The target was a bacterial phage gp6-like head-tail connector protein, from a family that helps join a phage's head to its tail. Its binding site was mostly helical, with aromatic side chains lying among many acidic residues and a few basic ones.

Here is the target sequence: MMYTIEQARNILRVDGSDNDEQITALVSAIPDYLTETTGYKAKDGVFSPVALTAGRFILWQWYYGENSDVDKVQRVIDCLLKALPAERAVNES

The starting binder was an antibody Fv: VH: QVQLVQSGAEVKKPGSSVKVSCKASGGSFKYYQTNWVRQAPGQGLEWMGGIFLVPDKTNYAQKFQGRVTITADKSTSTAYMELSSLRSEDTAVYYCARPPQGEYGPYYDMGVWGQGTTVTVSS VL: QSVLTQPPSASGTPGQRVTISCSGSSSISDDSYFNWYQQLPGTAPKLLIYDDDERPSGVPDRFSGSKSGTSASLAISGLQSEDEADYYCAASAYSLREAVFGGGIKLTVL

Modelled complex:
């Protein structure tokens, strides 16, 4: 998992476990999202700092949607995703 | 290279509905918004709405609220747009469109377009 | 309700620089971004500019976009006869949950 459920709750500022099923589903989709949109893959299950940072903003945006500062968050995500292609495995073949 | 292939032309009577399909291939489907855009003869482009599947969300232009339904089938990578209570003014080419794979935003940077589906509404 | 306003037509001669404008109403968010589309007769639109000023791969650098507040501009330098087309601006923001197109502008190359 990119984040533990406890880490994800802290990112989202959520108390308690009532939303764990939703949060877990979103967290588990983030690595696939990064791969499908940018080609990024974690090396040996280790996510780079840029990927972890992007994941925090993606999780926030997906969870809160219209109740977040959505345009600002999306611009941050877009910038971070652009940086990931430089970390894409150039040696992938 | 993501490609979008739409269903064929349709001729409809006023008051009926039309459902246009848009099949995606060659790229990620569920993390990019599929948009629907129409163009009446001699007129400009109109965004009708869009859908993305993760997170699952559908948005409609205010003009089409209540008449348009956009759905998608993840297993076939196909989006659908259904427009109900058709009128002659709904005669148009209907496009699906989405962002290209890669460094584009995932919602509205419509760099990939279907071939268009002509819908003619006449009695 | 015209959220985005474009002049209906513009013209230029080969080799000239032409600027095409797009004016947003007060309903356009400061955080909105603008895309530009070119449409040749009988074809689907083609993305020319995204994220205000970025060019997709394959779009010549003589096409450039810019944004000022809620308004956007498309500049075409070294105008060519094949640039004769309709041009649409579009504005998008996640908080608006929609995209809107301008009315389009017909560019004629004389």
């Amino acid at each position: 998992m990119m984040y533990t459920i406890e880490q994800a709750r802290n990112i989202l500022r959520v108390d308690g476990s009532d939303n764990d099923e939703q949060i877990t589903a979103l967290v588990s989709a983030i690595p696939d999202y990064l791969t499908e949109t940018t080609g990024y893959k974690a090396k040996d299950g280790v996510f780079s700092p840029v990927a972890l940072t992007a994941g925090r903003f993606i999780l926030w945006q997906w969870y809160y949607g219209e109740n977040s500062d959505v345009d600002k968050v999306q611009r941050v995500i877009d910038c971070l995703l652009k940086a990931l292609p430089a970390e894409r495995a150039v040696n992938e073949s | 290279q993501v490609q979008l292939v739409q269903s064929g032309a349709e001729v409809k009577k006023p008051g009926s509905s039309v459902k246009v399909s848009c099949k995606a291939s060659g790229g990620s489907f569920k993390y990019y918004q599929t948009n629907w855009v129409r163009q009446a003869p001699g007129q400009g482009l109109e965004w009708m709405g869009g859908i993305f599947l993760v997170p699952d969300k559908t948005n409609y232009a205010q003009k089409f609220q209540g008449r348009v339904t956009i759905t998608a089938d993840k297993s076939t990578s196909t989006a659908y747009m259904e427009l109900s209570s058709l009128r002659s003014e709904d005669t148009a080419v209907y496009y699906c469109a989405r962002p290209p794979q890669g460094e584009y935003g995932p919602y509205y940077d419509m760099g990939v377009w279907g071939q268009g589906t002509t819908v003619t509404v006449s009695s | 309700q015209s959220v985005l306003t474009q002049p209906p037509s513009a013209s230029g001669t080969p080799g000239q620089r032409v600027t095409i404008s797009c004016s947003g109403s007060s309903s356009i968010s400061d955080d909105s971004y603008f895309n530009w589309y070119q449409q040749l007769p009988g074809t689907a639109p083609k993305l020319l500019i995204y994220d205000d000023d970025e060019r997709p791969s394959g779009v010549p650098d003589r096409f450039s976009g810019s944004k000022s507040g809620t308004s956007a501009s498309l500049a075409i330098s070294g105008l060519q006869s094949e640039d004769e087309a309709d041009y649409y601006c579009a504005a998008s923001a996640y908080s608006l949950r929609e995209a809107v197109f301008g009315g389009g502008i017909k560019l004629t190359v004389l």

The structures and outcomes were all computed, so experiments might tell a different story. Numbering is sequential along each chain, rather than by an antibody scheme. Binder residues are marked heavy or light, and those without a chain name belong to the target.

At the start, heavy Ser28, heavy Tyr31 and heavy Tyr32 lay along the helix carrying Tyr33, Glu36 and Thr37, while heavy Val54 and heavy Pro55 rested on Trp62. Light Tyr94 and light Ser95 hydrogen-bonded to Asp71. Each trial made one or two replacements in the best design so far, which we'll call the incumbent.

## Trial 1

Heavy Ser28Lys + heavy Glu103Trp gave a far poorer predicted binder than the starting design. Heavy Ser28 had hydrogen-bonded to Glu36, and heavy Glu103 had only grazed Lys82. You might expect a lysine to suit its acidic neighbor, but the variant could not be placed reliably on the target, leaving no new contacts to tell us which replacement mattered.

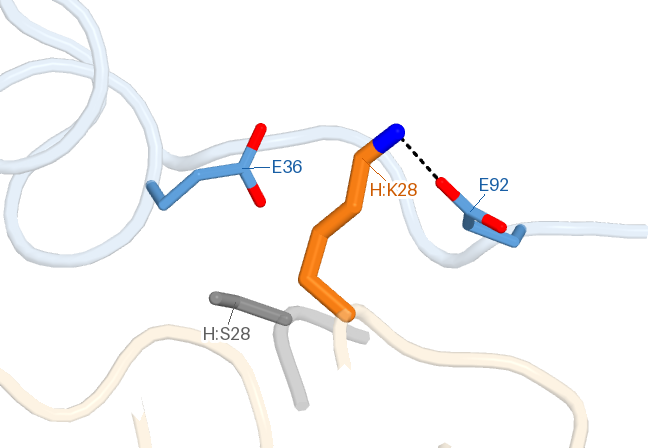
Heavy Ser28Lys is shown with Glu36 and Glu92, with the old side chain gray, the new one orange and target residues blue. These views use one predicted model apiece and draw its polar contacts as dashes; the text counts only contacts that most of the models share.

## Trial 2

Heavy Tyr32Phe + heavy Pro106Ser was predicted to be advantageous, and both replacements entered the incumbent. Lacking the hydroxyl, heavy Phe32 lay against Glu36 as well as Thr37. Heavy position 106 stayed at the margin, brushing Asp78 instead of Tyr33 and Gln74.

Farther away, heavy Tyr104 gained a hydrogen bond to Asp78 and light Asp31 a salt bridge to Lys72, although heavy Lys57 lost its bridge to Glu66. The interface seemed to have resettled, and this trial alone could not divide the credit.

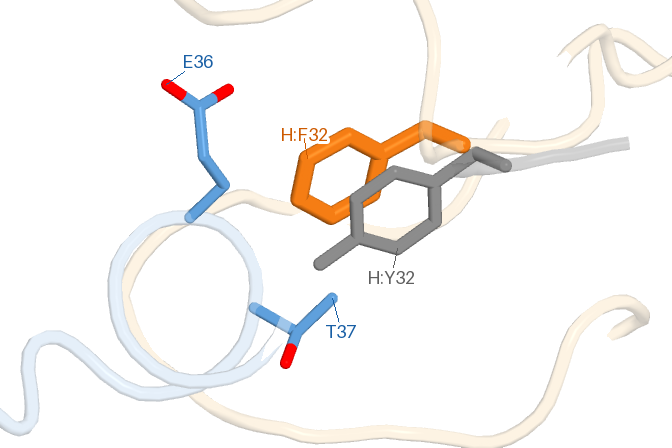
Heavy Tyr32Phe is shown beside target Glu36 and Thr37.

## Trial 3

With heavy Phe32Leu + light Ser95Arg, the design became a poorer predicted binder. The leucine kept Thr37 but no longer reached Glu36. The arginine exchanged serine's side-chain hydrogen bond to Asp71 for a salt bridge, while neighboring light Tyr94 lost its backbone bond to that aspartate. The new charge pair apparently did not cover the losses, though either replacement could have been responsible.

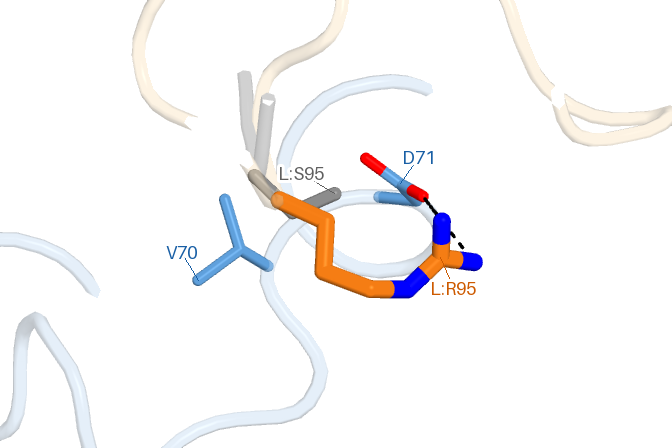
Light Ser95Arg appears with target Val70 and Asp71.

## Trial 4

Heavy Gln101Lys was predicted to be damaging. The glutamine, in CDR-H3, had hydrogen-bonded to the backbone of Glu36, whereas lysine hardly met that residue. Light Tyr33 also lost its packing against Asp78. A well-placed amide was probably worth more here than a positive charge merely near an acid.

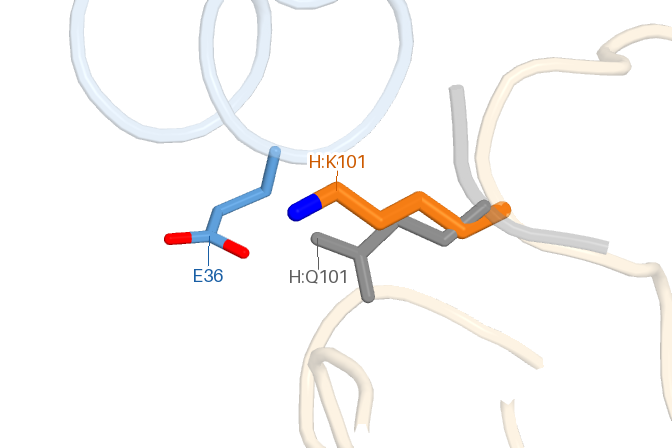
Heavy Gln101Lys is drawn with target Glu36.

## Trial 5

Next came heavy Ser28Tyr + light Tyr94Gly, a much poorer predicted binder. In the incumbent, heavy Ser28 met Glu36, and light Tyr94 lay against Val70 and Gln74 while its backbone bonded to Asp71. No trustworthy arrangement emerged for the variant. Crowding at the first position and a missing ring at the second were both plausible causes, but remained guesses.

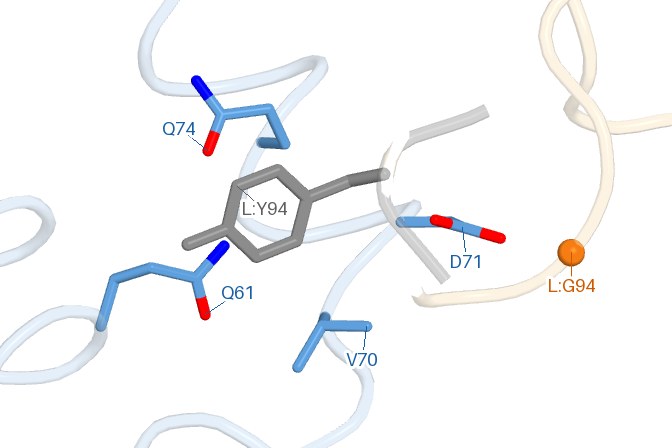
Light Tyr94Gly is laid onto the earlier design's pose, with target Gln61, Val70, Asp71 and Gln74.

## Trial 6

Light Tyr33Trp + light Ser95Tyr was predicted to be tolerated, with no real change, so the incumbent stayed. The tryptophan kept contact with Arg75 but gave up the packing and hydrogen bond to Asp78. The new tyrosine lost serine's hydrogen bonding to Asp71, and light Asp31 lost its bridge to Lys72. Light Tyr94 did gain packing against Asp71, but the contacts did not really explain why these losses cost so little.

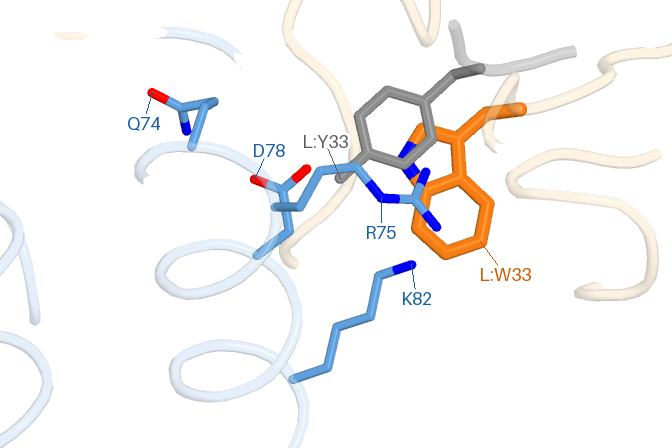
Light Tyr33Trp is shown among target Gln74, Arg75, Asp78 and Lys82.

## Trial 7

Light Glu54Asp produced a better predicted binder and was carried forward. In CDR-L2, the glutamate had only skimmed Lys82, while the aspartate formed a salt bridge with it. Notice that the charge was unchanged and the side chain was just one methylene shorter. Perhaps the less flexible acid held its carboxylate more favorably for the lysine.

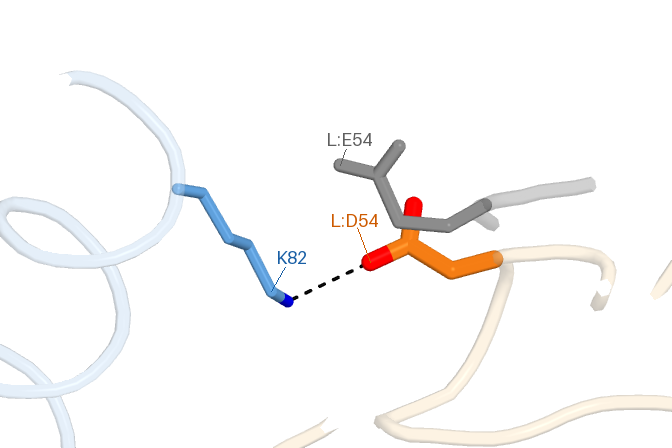
Light Glu54Asp appears beside target Lys82.

## Trial 8

The prediction for light Asp31Asn was that it was damaging. Asparagine preserved this CDR-L1 residue's packing against Asp71 and its backbone hydrogen bond to Arg75, but the salt bridge to Lys72 disappeared. Heavy Pro55 also came away from Trp62. Since aspartate and asparagine have nearly the same shape, the missing charge was the likeliest cause.

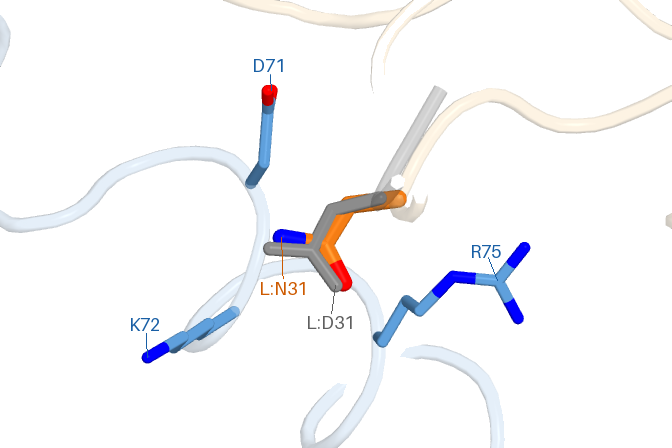
Light Asp31Asn is drawn with target Asp71, Lys72 and Arg75.

## Trial 9

Heavy Phe32Leu + heavy Phe52Gln made a poorer predicted binder than the incumbent. Where heavy Phe32 had covered Glu36 and Thr37, leucine only brushed Thr37. Heavy position 52 had just a glancing contact with Tyr33, before and after. A new backbone bond from heavy Tyr104 to Thr37 did not rescue the pair. Leucine at heavy position 32 had again accompanied a setback, though never on its own.

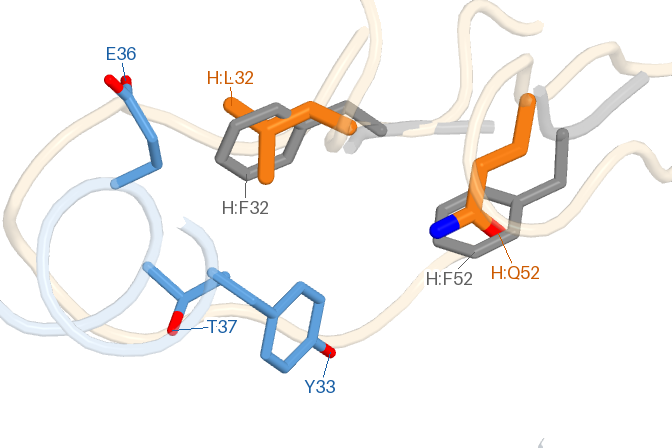
Heavy Phe32Leu + heavy Phe52Gln is shown with target Tyr33, Glu36 and Thr37.

## Trial 10

Heavy Phe32Tyr, which restored the starting residue, was predicted to be damaging. The ring kept Thr37 but lost its packing against Glu36, and over on the other chain light Asp31 lost its bridge to Lys72. Here we had one half of trial 2 in isolation, and phenylalanine was preferred. The hydroxyl presumably made the ring sit differently against the helix.

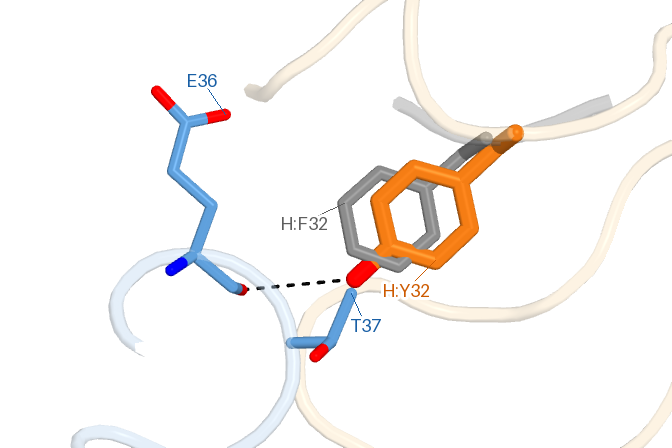
Heavy Phe32Tyr appears with target Glu36 and Thr37.

## Trial 11

Heavy Ser28Gly + light Asp31Pro was predicted to be severely damaging. The glycine traded packing against Glu36 for a backbone hydrogen bond to it. The proline lost aspartate's hold on Asp71 and Lys72 and scarcely reached Arg75, which also lost its salt bridge with light Asp52. Proline removes a charge and constrains the backbone, making it the likelier culprit, although the pair could not prove that.

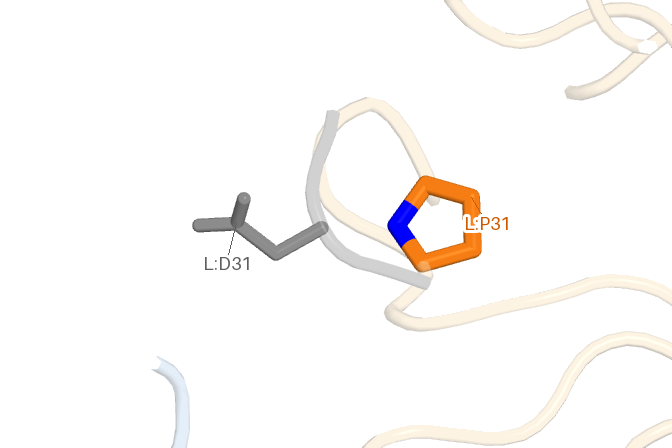
Light Asp31Pro is shown with the old binder laid onto the new pose and no target residue near enough to draw.

## Trial 12

Light Ala93Pro left the design a far poorer predicted binder. The alanine had made only faint contact with Asp71, and the proline had no consistent partner. Just along CDR-L3, however, light Ser95 lost a hydrogen bond to Asp71. Proline may have distorted the loop, which would explain how a residue that touched so little could matter so much.

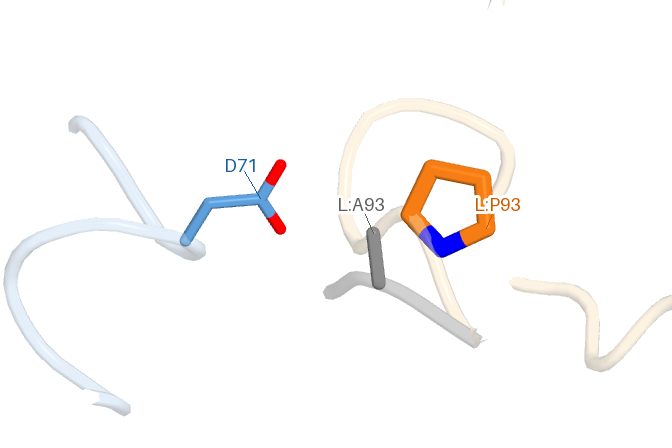
Light Ala93Pro is drawn with target Asp71.

## Trial 13

Heavy Pro55Ile gave a far better predicted binder, which became the incumbent. Both residues rested against Trp62, so we have to look at their surroundings. Heavy Phe52 now packed against Tyr33 and Trp62, and heavy Gly102 gained a backbone-to-backbone hydrogen bond with Glu36. A branched hydrophobic side chain, free of proline's constraint, probably let CDR-H2 settle more fully onto this aromatic patch.

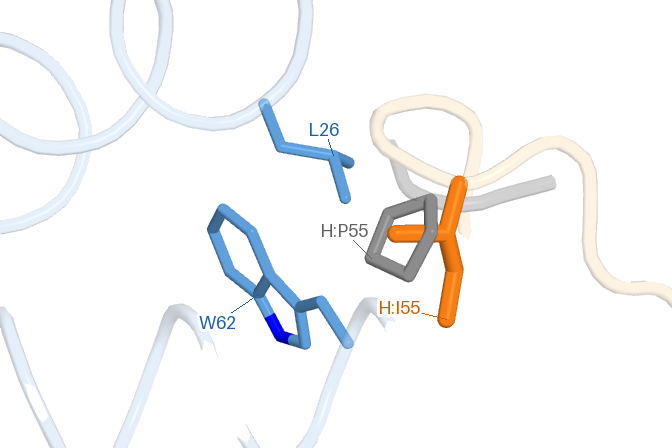
Heavy Pro55Ile appears with target Leu26 and Trp62.

## Trial 14

Two reversions together, heavy Phe32Tyr + light Asp54Glu, were predicted to be strongly damaging. The tyrosine hydrogen-bonded to the backbone of Glu36 instead of packing against that residue. Meanwhile, heavy Gly102 lost its backbone bond to Thr37, and heavy Tyr104 let go of Asp78.

The glutamate kept the salt bridge to Lys82 this time, so aspartate was not the only acid able to make it. The result agreed with trials 7 and 10, without showing each replacement's share.

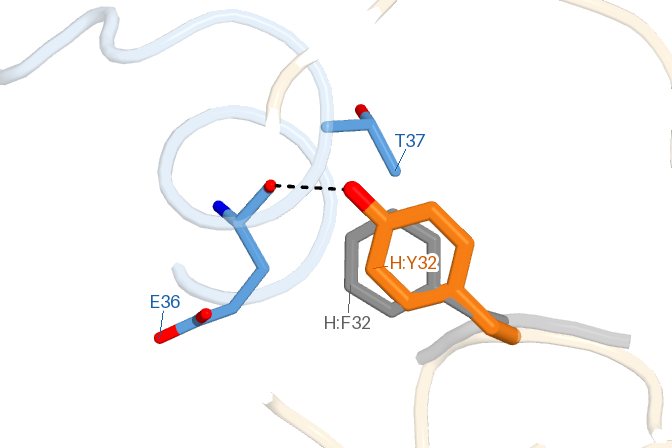
Heavy Phe32Tyr is drawn beside target Glu36 and Thr37.

## Trial 15

With heavy Phe52Leu, the result was a much poorer predicted binder. Phenylalanine had engaged both Tyr33 and Trp62, while leucine made no lasting contact with the target. Heavy Gly102 and heavy Tyr104 also lost their backbone bonds to Thr37. Being hydrophobic was apparently not enough, and the ring's reach and flat face may have helped seat CDR-H3 as well.

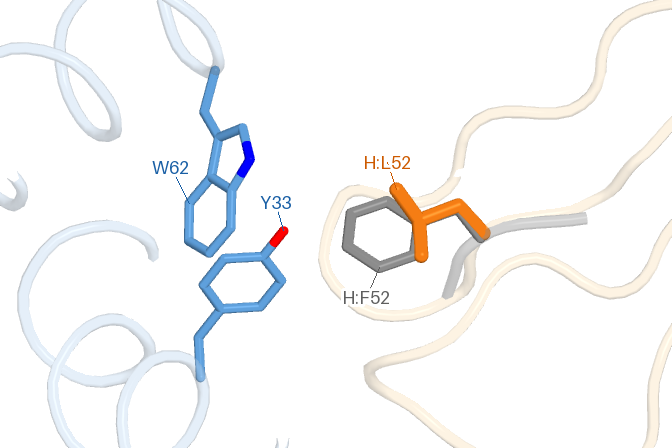
Heavy Phe52Leu is shown with target Tyr33 and Trp62.

## Trial 16

Light Asp31Pro + light Ser95Tyr was predicted to be highly damaging. Proline retained the backbone bond to Arg75 but lost the bridge to Lys72 and the packing against Asp71. Tyrosine gave up serine's hydrogen bonds to Asp71, and CDR-H3 lost its backbone bonds to Thr37. The same tyrosine had been tolerated within the pair in trial 6, so suspicion again fell on proline, though it was never tested alone.

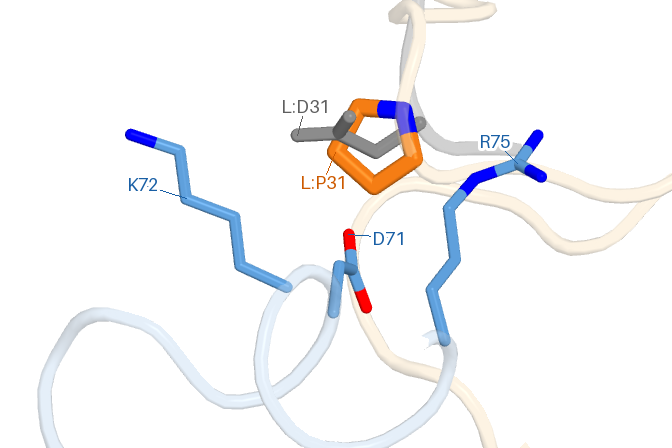
Light Asp31Pro appears with target Asp71, Lys72 and Arg75.

## Trial 17

Heavy Tyr104Arg yielded a poorer predicted binder. The tyrosine had spanned two helices, touching Thr37 and Thr38 on one and Asp78, Leu81 and Lys82 on the other, with hydrogen bonds to Asp78 and the Thr37 backbone. Arginine kept only the packing against Leu81 and Lys82, and formed no salt bridge to Asp78. A rigid ring with a polar tip seemed to fill this space better than a flexible charged chain.

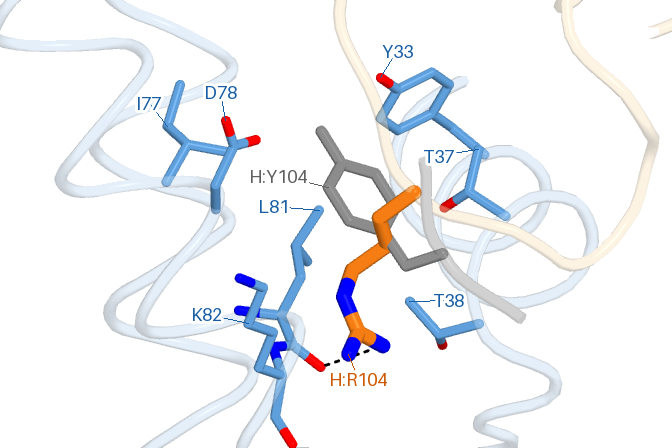
Heavy Tyr104Arg is drawn among target Tyr33, Thr37, Thr38, Ile77, Asp78, Leu81 and Lys82.

## Trial 18

Heavy Gly102Asn + light Tyr50Trp was neither a better nor a poorer predicted binder, and was not kept. Asparagine preserved the backbone bonds to Glu36 and Thr37 and added contact with Gly39. In the light framework, tryptophan lost tyrosine's slight contact with Lys82. Elsewhere, light Asp31 and light Ser32 lost their backbone bonds to Arg75, so gains and losses may have cancelled.

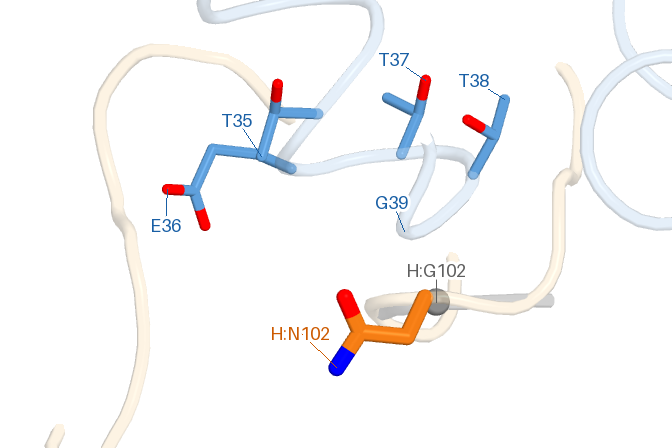
Heavy Gly102Asn is shown along target Thr35, Glu36, Thr37, Thr38 and Gly39.

## The design and its target

The overall best was the design from trial 13, a far better predicted binder than the start. It carried heavy Tyr32Phe + heavy Pro55Ile + heavy Pro106Ser + light Glu54Asp.

Here is its sequence: VH: QVQLVQSGAEVKKPGSSVKVSCKASGGSFKYFQTNWVRQAPGQGLEWMGGIFLVIDKTNYAQKFQGRVTITADKSTSTAYMELSSLRSEDTAVYYCARPPQGEYGSYYDMGVWGQGTTVTVSS VL: QSVLTQPPSASGTPGQRVTISCSGSSSISDDSYFNWYQQLPGTAPKLLIYDDDDRPSGVPDRFSGSKSGTSASLAISGLQSEDEADYYCAASAYSLREAVFGGGIKLTVL

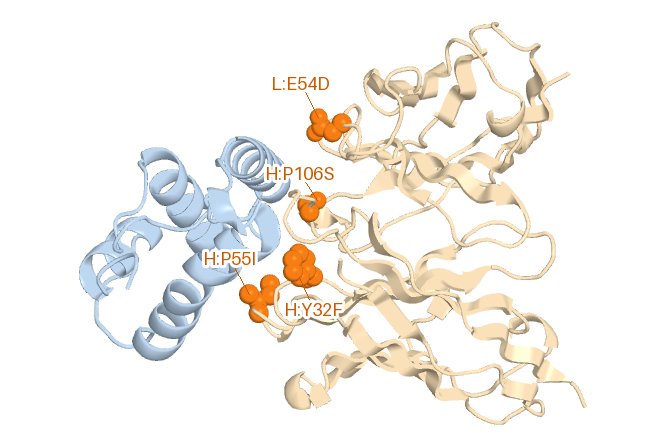
The whole final complex is shown with the target pale blue, the binder pale orange and side chains that differ from the start as orange spheres.

So what did this target want? Around Tyr33, Glu36, Thr37 and Trp62, the predictions favored closely fitted nonpolar groups: phenylalanine at heavy positions 32 and 52, and isoleucine at heavy position 55. In CDR-H3 they favored the amide of heavy Gln101, a backbone at heavy position 102 that paired with the target's, and heavy Tyr104 reaching between the helices. Heavy Ser106 was never assessed alone.

Along the charged stretch from Asp71 to Lys82, they favored short acids, with light Asp31 facing Lys72 and light Asp54 facing Lys82. Light Tyr94 and light Ser95 held Asp71, although the serine could be replaced in one pairing.

The predictions argued against proline at light position 93 and probably at light position 31, against a hydroxyl on heavy Phe32, and against exchanging a fitted ring or amide for leucine or a long basic side chain. Bulk at heavy position 28 was also suspect, though tested only in pairs. Above all, they favored side chains that fitted their own patch while leaving the neighboring loops seated.